# Designing an antibody Fv against a putative pre-16S rRNA nuclease

The target is a putative pre-16S rRNA nuclease from Bacillota.

Target sequence: MSRVMGVDFGDVRTGIALSDPSGFLASTLCTITETDMKKVAAQVAALAAQHAVSAIVIGYPKNMNNTLGPRVEKTLAFRDELAGLTGCELVLRDERCTTISATRQLNDTNTRGKKRKAVLDAVAATIILQDYLDSMAR

Starting Fv, numbered sequentially along each chain: VH: EVQLVESGGGLVQPGGSLRLSCAASGLTLSDYTMSWVRQAPGKGLEWVSVFRDSGRTRNADSVKGRFTISRDNSKNTLYLQMNSLRAEDTAVYYCARLDYLHYFDVWGQGTTVTVSS VL: DIQMTQSPSSLSASVGDRVTITCRASQSILIWLNWYQQKPGKAPKLLIYAADLLESGVPSRFSGSGSGTDFTLTISSLQPEDFAIYYCQEGAVSGGEITFGPGTKVDIK

Every structure and outcome here is computed, and no affinity has been measured.

## 1. Light position 94

Does S to E at light position 94 give a stronger predicted binder than its parent, the starting design? Yes, stronger.

In CDR-L3, serine only grazes target R3, D20 and P21. The longer, negatively charged glutamate forms a salt bridge with R3, which probably explains the gain, although heavy R56 loses its hydrogen bond to the backbone of target L133. This candidate becomes the parent.

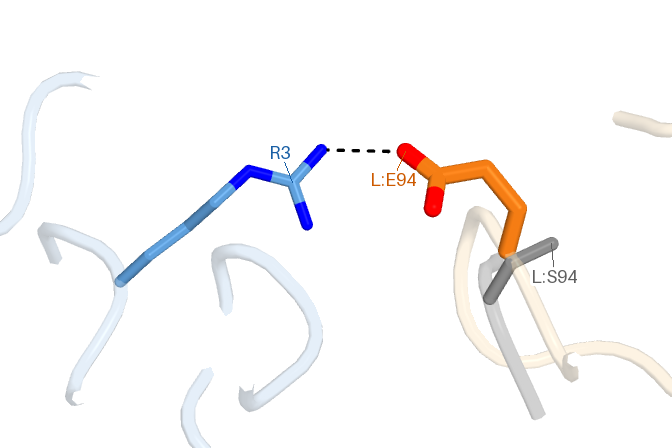
S to E at light position 94 beside target R3, with the old side chain gray, the new one orange and target residues blue. Each close-up shows one of several predicted models, with close polar atoms joined by dashes; the discussion ignores those that don't recur across predictions.

## 2. Heavy position 100

Can you tell me whether Y to H at heavy position 100 loses or gains predicted affinity? It loses a great deal.

This CDR-H3 tyrosine lies against target I127 and Q130. The smaller, more polar histidine may cover that helical surface less well, but the candidate cannot be placed reliably, so no new contacts test the idea. We keep the parent.

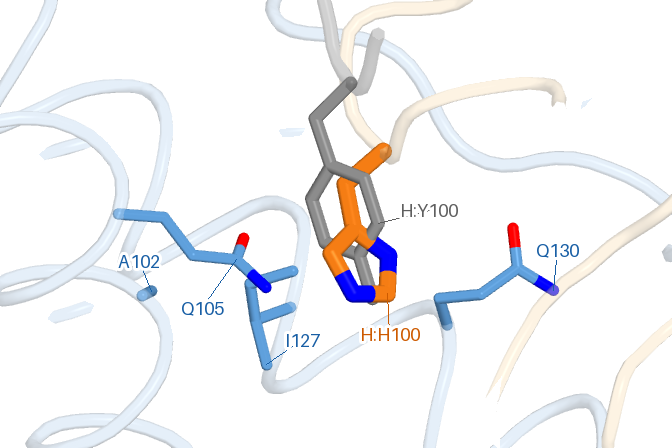
Y to H at heavy position 100, with target A102, Q105, I127 and Q130.

## 3. Light position 92

True or false: with A to W at light position 92, predicted binding falls below the parent's? False; it improves.

The CDR-L3 alanine offers only a backbone hydrogen bond to target S27. Tryptophan keeps it and spreads across target L18, S27 and L29, plausibly burying exposed leucine surface. Elsewhere, heavy Y32 engages target Q105 and D108 and heavy D53 bonds to Q105, while heavy R58 loses its salt bridge with target D20. The new parent carries light W92 and E94.

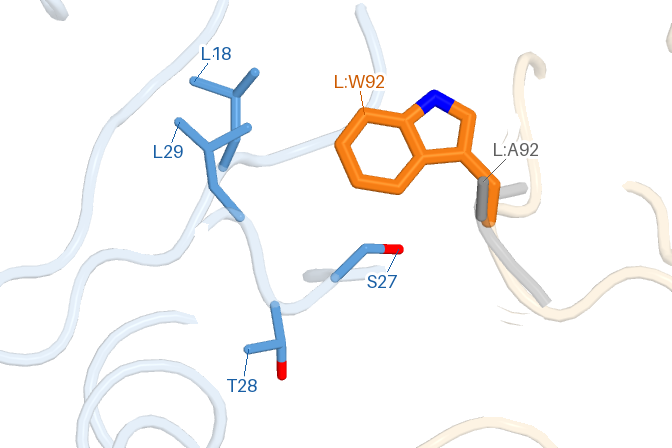
A to W at light position 92, with target L18, S27, T28 and L29.

## 4. Heavy position 100

On this parent, is Y to H at heavy position 100 expected to bind worse? No, the predictions are comparable.

Tyrosine now rests on target Q105, I127 and Q130. Histidine instead meets V123 and I127 and hydrogen-bonds to T109, while heavy D31 and Y32 lose their hold on target Q105. Why is a once costly mutation tolerated? Perhaps light W92 steadies the complex enough for this loop to adjust. Tyrosine stays.

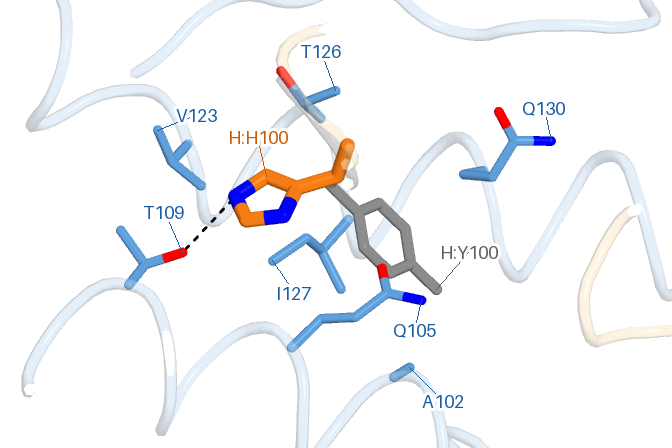
Y to H at heavy position 100, with target residues including Q105, T109, V123, I127 and Q130.

## 5. Light position 95

What is the net effect of G to S at light position 95? There is none on predicted binding.

This CDR-L3 glycine skims target D20 and P21, and serine merely skims D20. The added hydroxyl finds no steady partner, and light E94 slips off target P21. The parent stands.

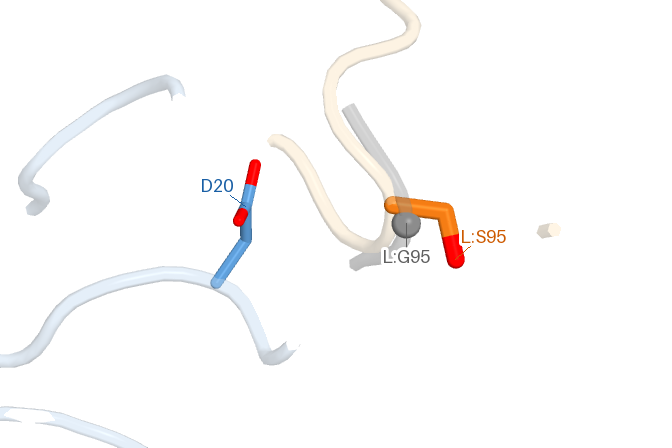
G to S at light position 95, near target D20.

## 6. Light position 52

Does D to E at light position 52 make a stronger binder? No, an equivalent one is predicted.

The CDR-L2 aspartate has no lasting contact, while the longer glutamate reaches target R116. That salt bridge may be worth little because water competes for exposed charges. We keep aspartate.

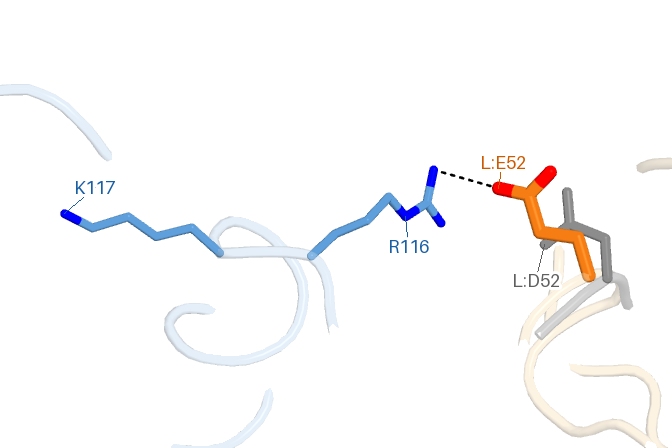
D to E at light position 52, with target R116 and K117.

## 7. Light position 92

Would you say W to F at light position 92 loses or gains affinity? The prediction is a large loss.

Phenylalanine retains the backbone hydrogen bond and packing at target S27 but gives up L18 and L29. A new salt bridge from light D52 to target R116 does not compensate. Since alanine also misses both leucines, tryptophan's breadth seems to matter more than aromatic character alone. It stays.

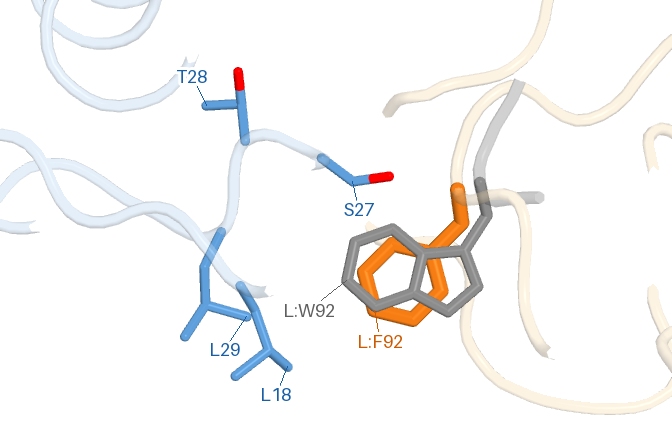
W to F at light position 92, with target L18, S27, T28 and L29.

## 8. Heavy position 30

True or false: S to G at heavy position 30 weakens predicted binding? False; it holds level.

Both residues only brush target S101 from CDR-H1, so the serine side chain apparently contributes little. The parent is unchanged.

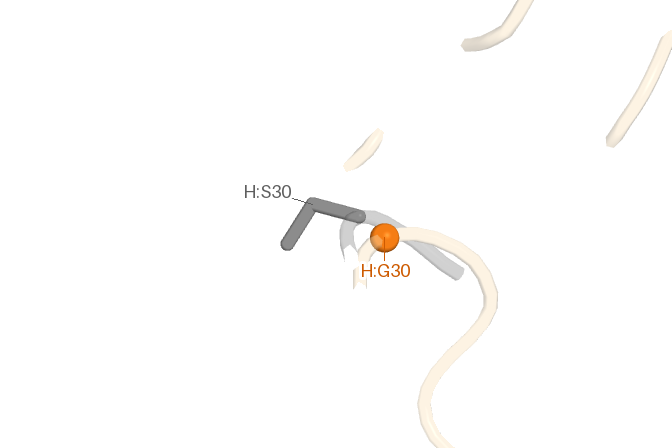
S to G at heavy position 30, with no target residue near enough to draw.

## 9. Heavy position 103

Is Y to F at heavy position 103 worse at binding? No, the two are predicted to be comparable.

This CDR-H3 tyrosine lies against target R112 and hydrogen-bonds to it. Phenylalanine loses the bond but keeps the packing, suggesting that the hydroxyl is dispensable. With nothing gained, tyrosine remains.

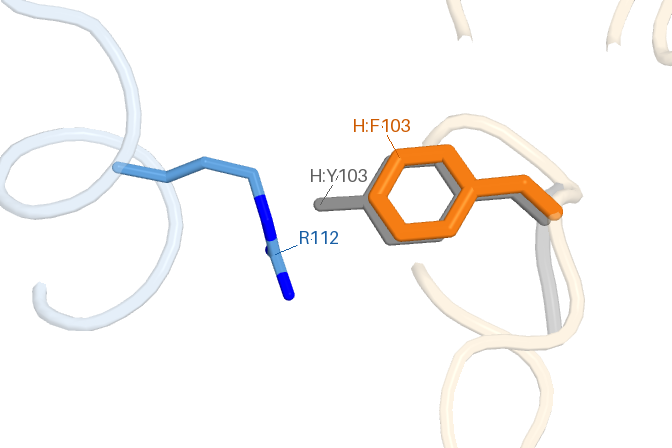
Y to F at heavy position 103, beside target R112.

## 10. Light position 53

What does L to M at light position 53 do to binding overall? No net effect is predicted.

Leucine in CDR-L2 hardly reaches target K115, whereas flexible methionine settles against K117. Lysine-rich surface probably offers little reward for either nonpolar side chain. We retain leucine.

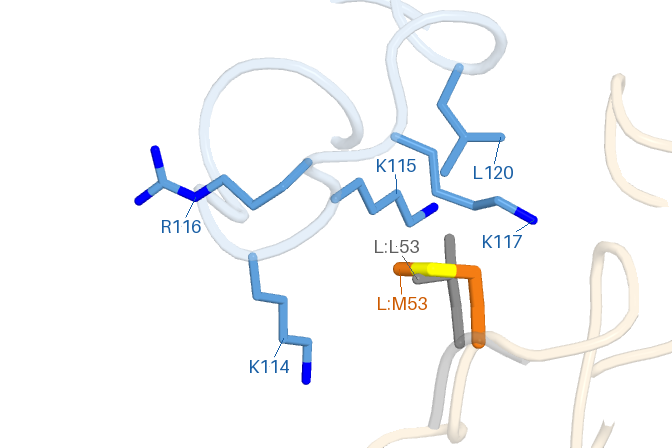
L to M at light position 53, with target K114, K115, R116, K117 and L120.

## 11. Light position 50

Is the candidate with A to G at light position 50 a stronger binder? No, it is computed to be equivalent.

Neither residue makes steady contact from this CDR-L2 position, so removing the methyl group takes nothing evident from the interface. The parent stays.

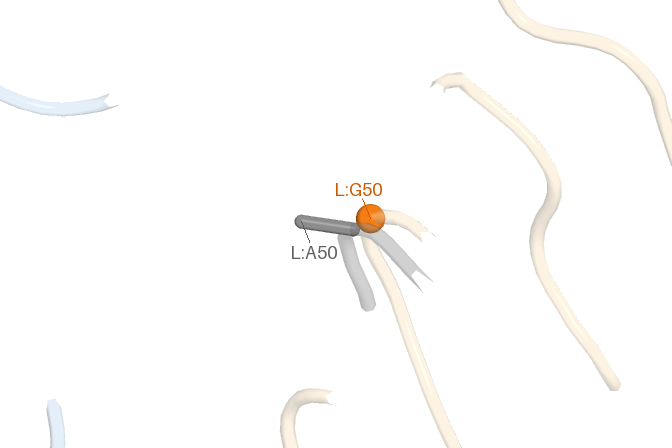
A to G at light position 50, with no target residue within drawing range.

## 12. Heavy position 31

Can you say whether D to E at heavy position 31 gains or loses predicted affinity? It does neither.

The CDR-H1 aspartate packs against target R104 and pairs with its charge. Glutamate loses the packing but preserves the salt bridge, and the backbone hydrogen bond moves from target Q105 to S101. Either acid seems to serve, and aspartate is kept.

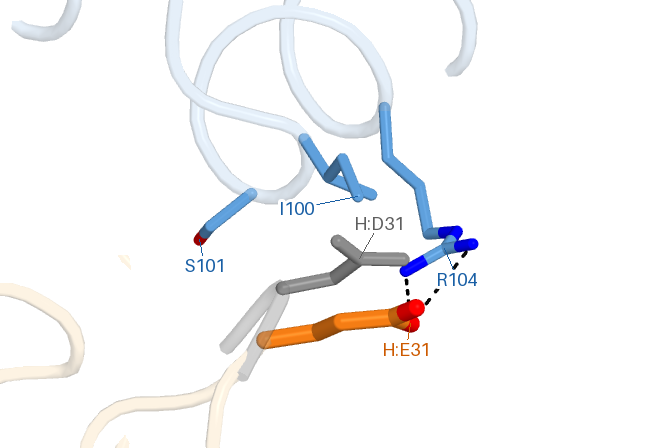
D to E at heavy position 31, with target I100, S101 and R104.

## 13. Heavy position 32

True or false: after Y to W at heavy position 32, the Fv binds less well? False; it is expected to bind just as well.

Tyrosine in CDR-H1 leans on target Q105 and hydrogen-bonds to D108. Tryptophan packs against both, and heavy L101 picks up target L120. The added packing may simply offset the lost bond. We stay with tyrosine.

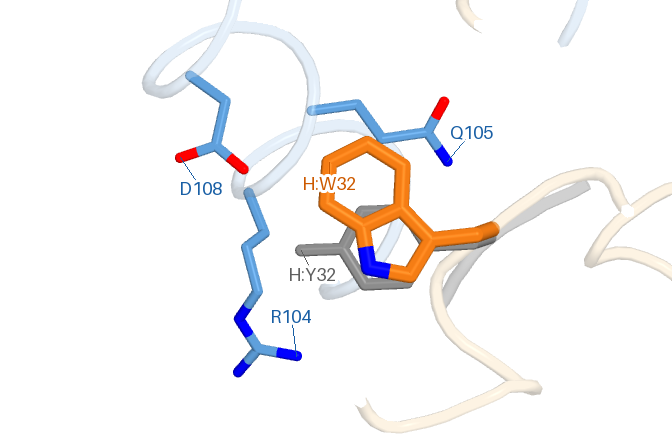
Y to W at heavy position 32, with target R104, Q105 and D108.

## 14. Heavy position 99

Does D to S at heavy position 99 bind worse than the parent? No, comparably in the prediction.

The CDR-H3 aspartate hydrogen-bonds to target T109, while the shorter serine holds no steady contact. That bond appears to count for little. The parent carries on.

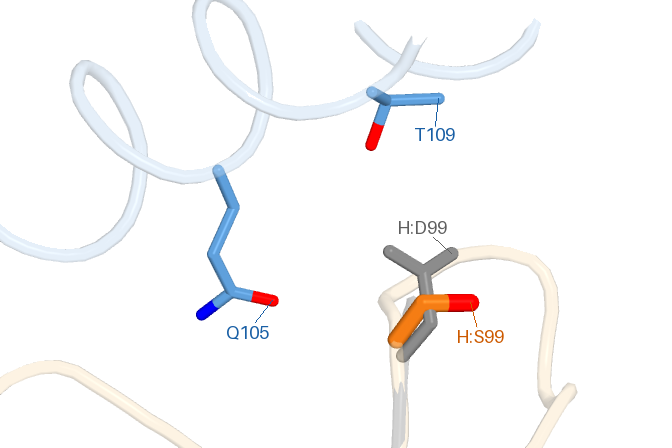
D to S at heavy position 99, with target Q105 and T109.

## 15. Light position 49

What is the net result of Y to S at light position 49? Computed binding is essentially unchanged.

This framework tyrosine only glances off target R112, and serine loses even that touch. The large ring apparently does little for the interface, but removing it earns nothing, so it stays.

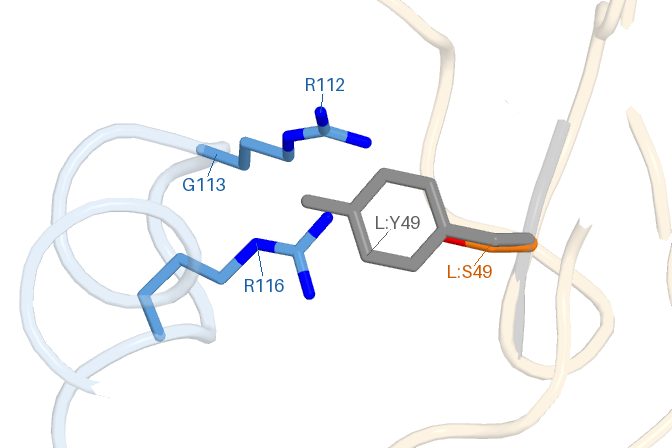
Y to S at light position 49, with target R112, G113 and R116.

## 16. Light position 94

Does E to Y at light position 94 strengthen binding? No, the prediction is equivalent.

Glutamate's salt bridge to target R3 and packing on P21 disappear. Tyrosine packs against target R3, L18 and H51, hydrogen-bonds to H51, and bonds to R3 through backbone. Heavy R58 also regains its salt bridge with target D20. So charge seems optional here: what glutamate and tyrosine share, and serine lacks, is the reach to engage this patch. Glutamate is retained.

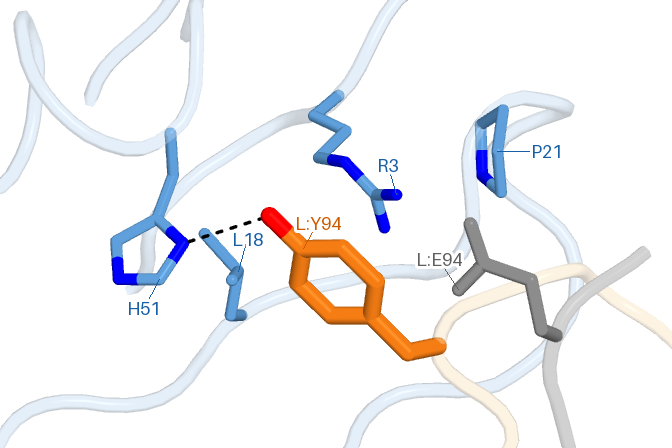
E to Y at light position 94, with target R3, L18, P21 and H51.

## 17. Heavy position 53

Would you expect D to Y at heavy position 53 to lose or gain affinity? It loses predicted affinity.

The CDR-H2 aspartate sits near the like charge of target D134, but it hydrogen-bonds to target S101 and Q105. Tyrosine removes that repulsion and packs on S101, A102 and Q105, at the price of both bonds. Heavy S30 and D31 gain bonds to target S101, yet this polar spot apparently prefers the compact acceptor. Aspartate stays.

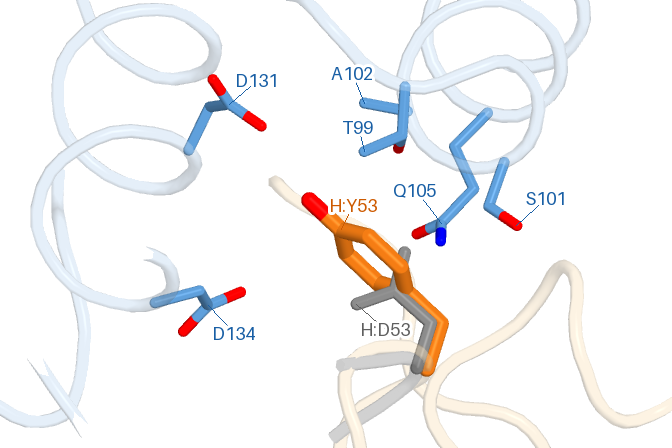
D to Y at heavy position 53, with target residues including S101, A102, Q105 and D134.

## What does this target want from a binder?

The best design is candidate 3, with S to E at light position 94 and A to W at light position 92. It is predicted to bind far better than the start, with moderate confidence in the modelled interface.

Final sequence: VH: EVQLVESGGGLVQPGGSLRLSCAASGLTLSDYTMSWVRQAPGKGLEWVSVFRDSGRTRNADSVKGRFTISRDNSKNTLYLQMNSLRAEDTAVYYCARLDYLHYFDVWGQGTTVTVSS VL: DIQMTQSPSSLSASVGDRVTITCRASQSILIWLNWYQQKPGKAPKLLIYAADLLESGVPSRFSGSGSGTDFTLTISSLQPEDFAIYYCQEGWVEGGEITFGPGTKVDIK

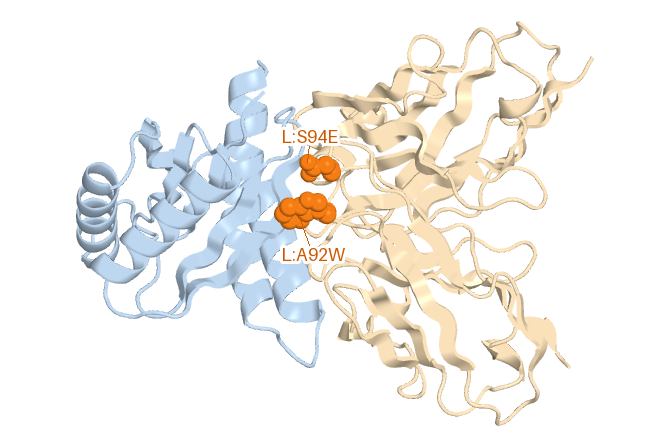
The final complex, with the target pale blue, the binder pale orange and the mutated side chains as orange spheres.

The predictions favor a broad tryptophan at light 92, spanning target L18, S27 and L29, and a side chain at light 94 that reaches target R3, either glutamate or tyrosine. On the heavy chain they favor aspartate at 53, bonding to target S101 and Q105. Tyrosine is the safer choice at heavy 100, over target I127 and Q130, since histidine is tolerated only in the parent carrying light W92.

Other modelled contacts go untested by mutation. Heavy V50, R52, R56 and R58 surround target F24, with R52 and R56 also pairing with target D134, while heavy D105 and light E55 pair with target R112.

The predictions argue against shrinking light 92 or placing a bulky ring at heavy 53. They offer no reward for the changes tried in CDR-H1 and CDR-L2, even when those add a contact.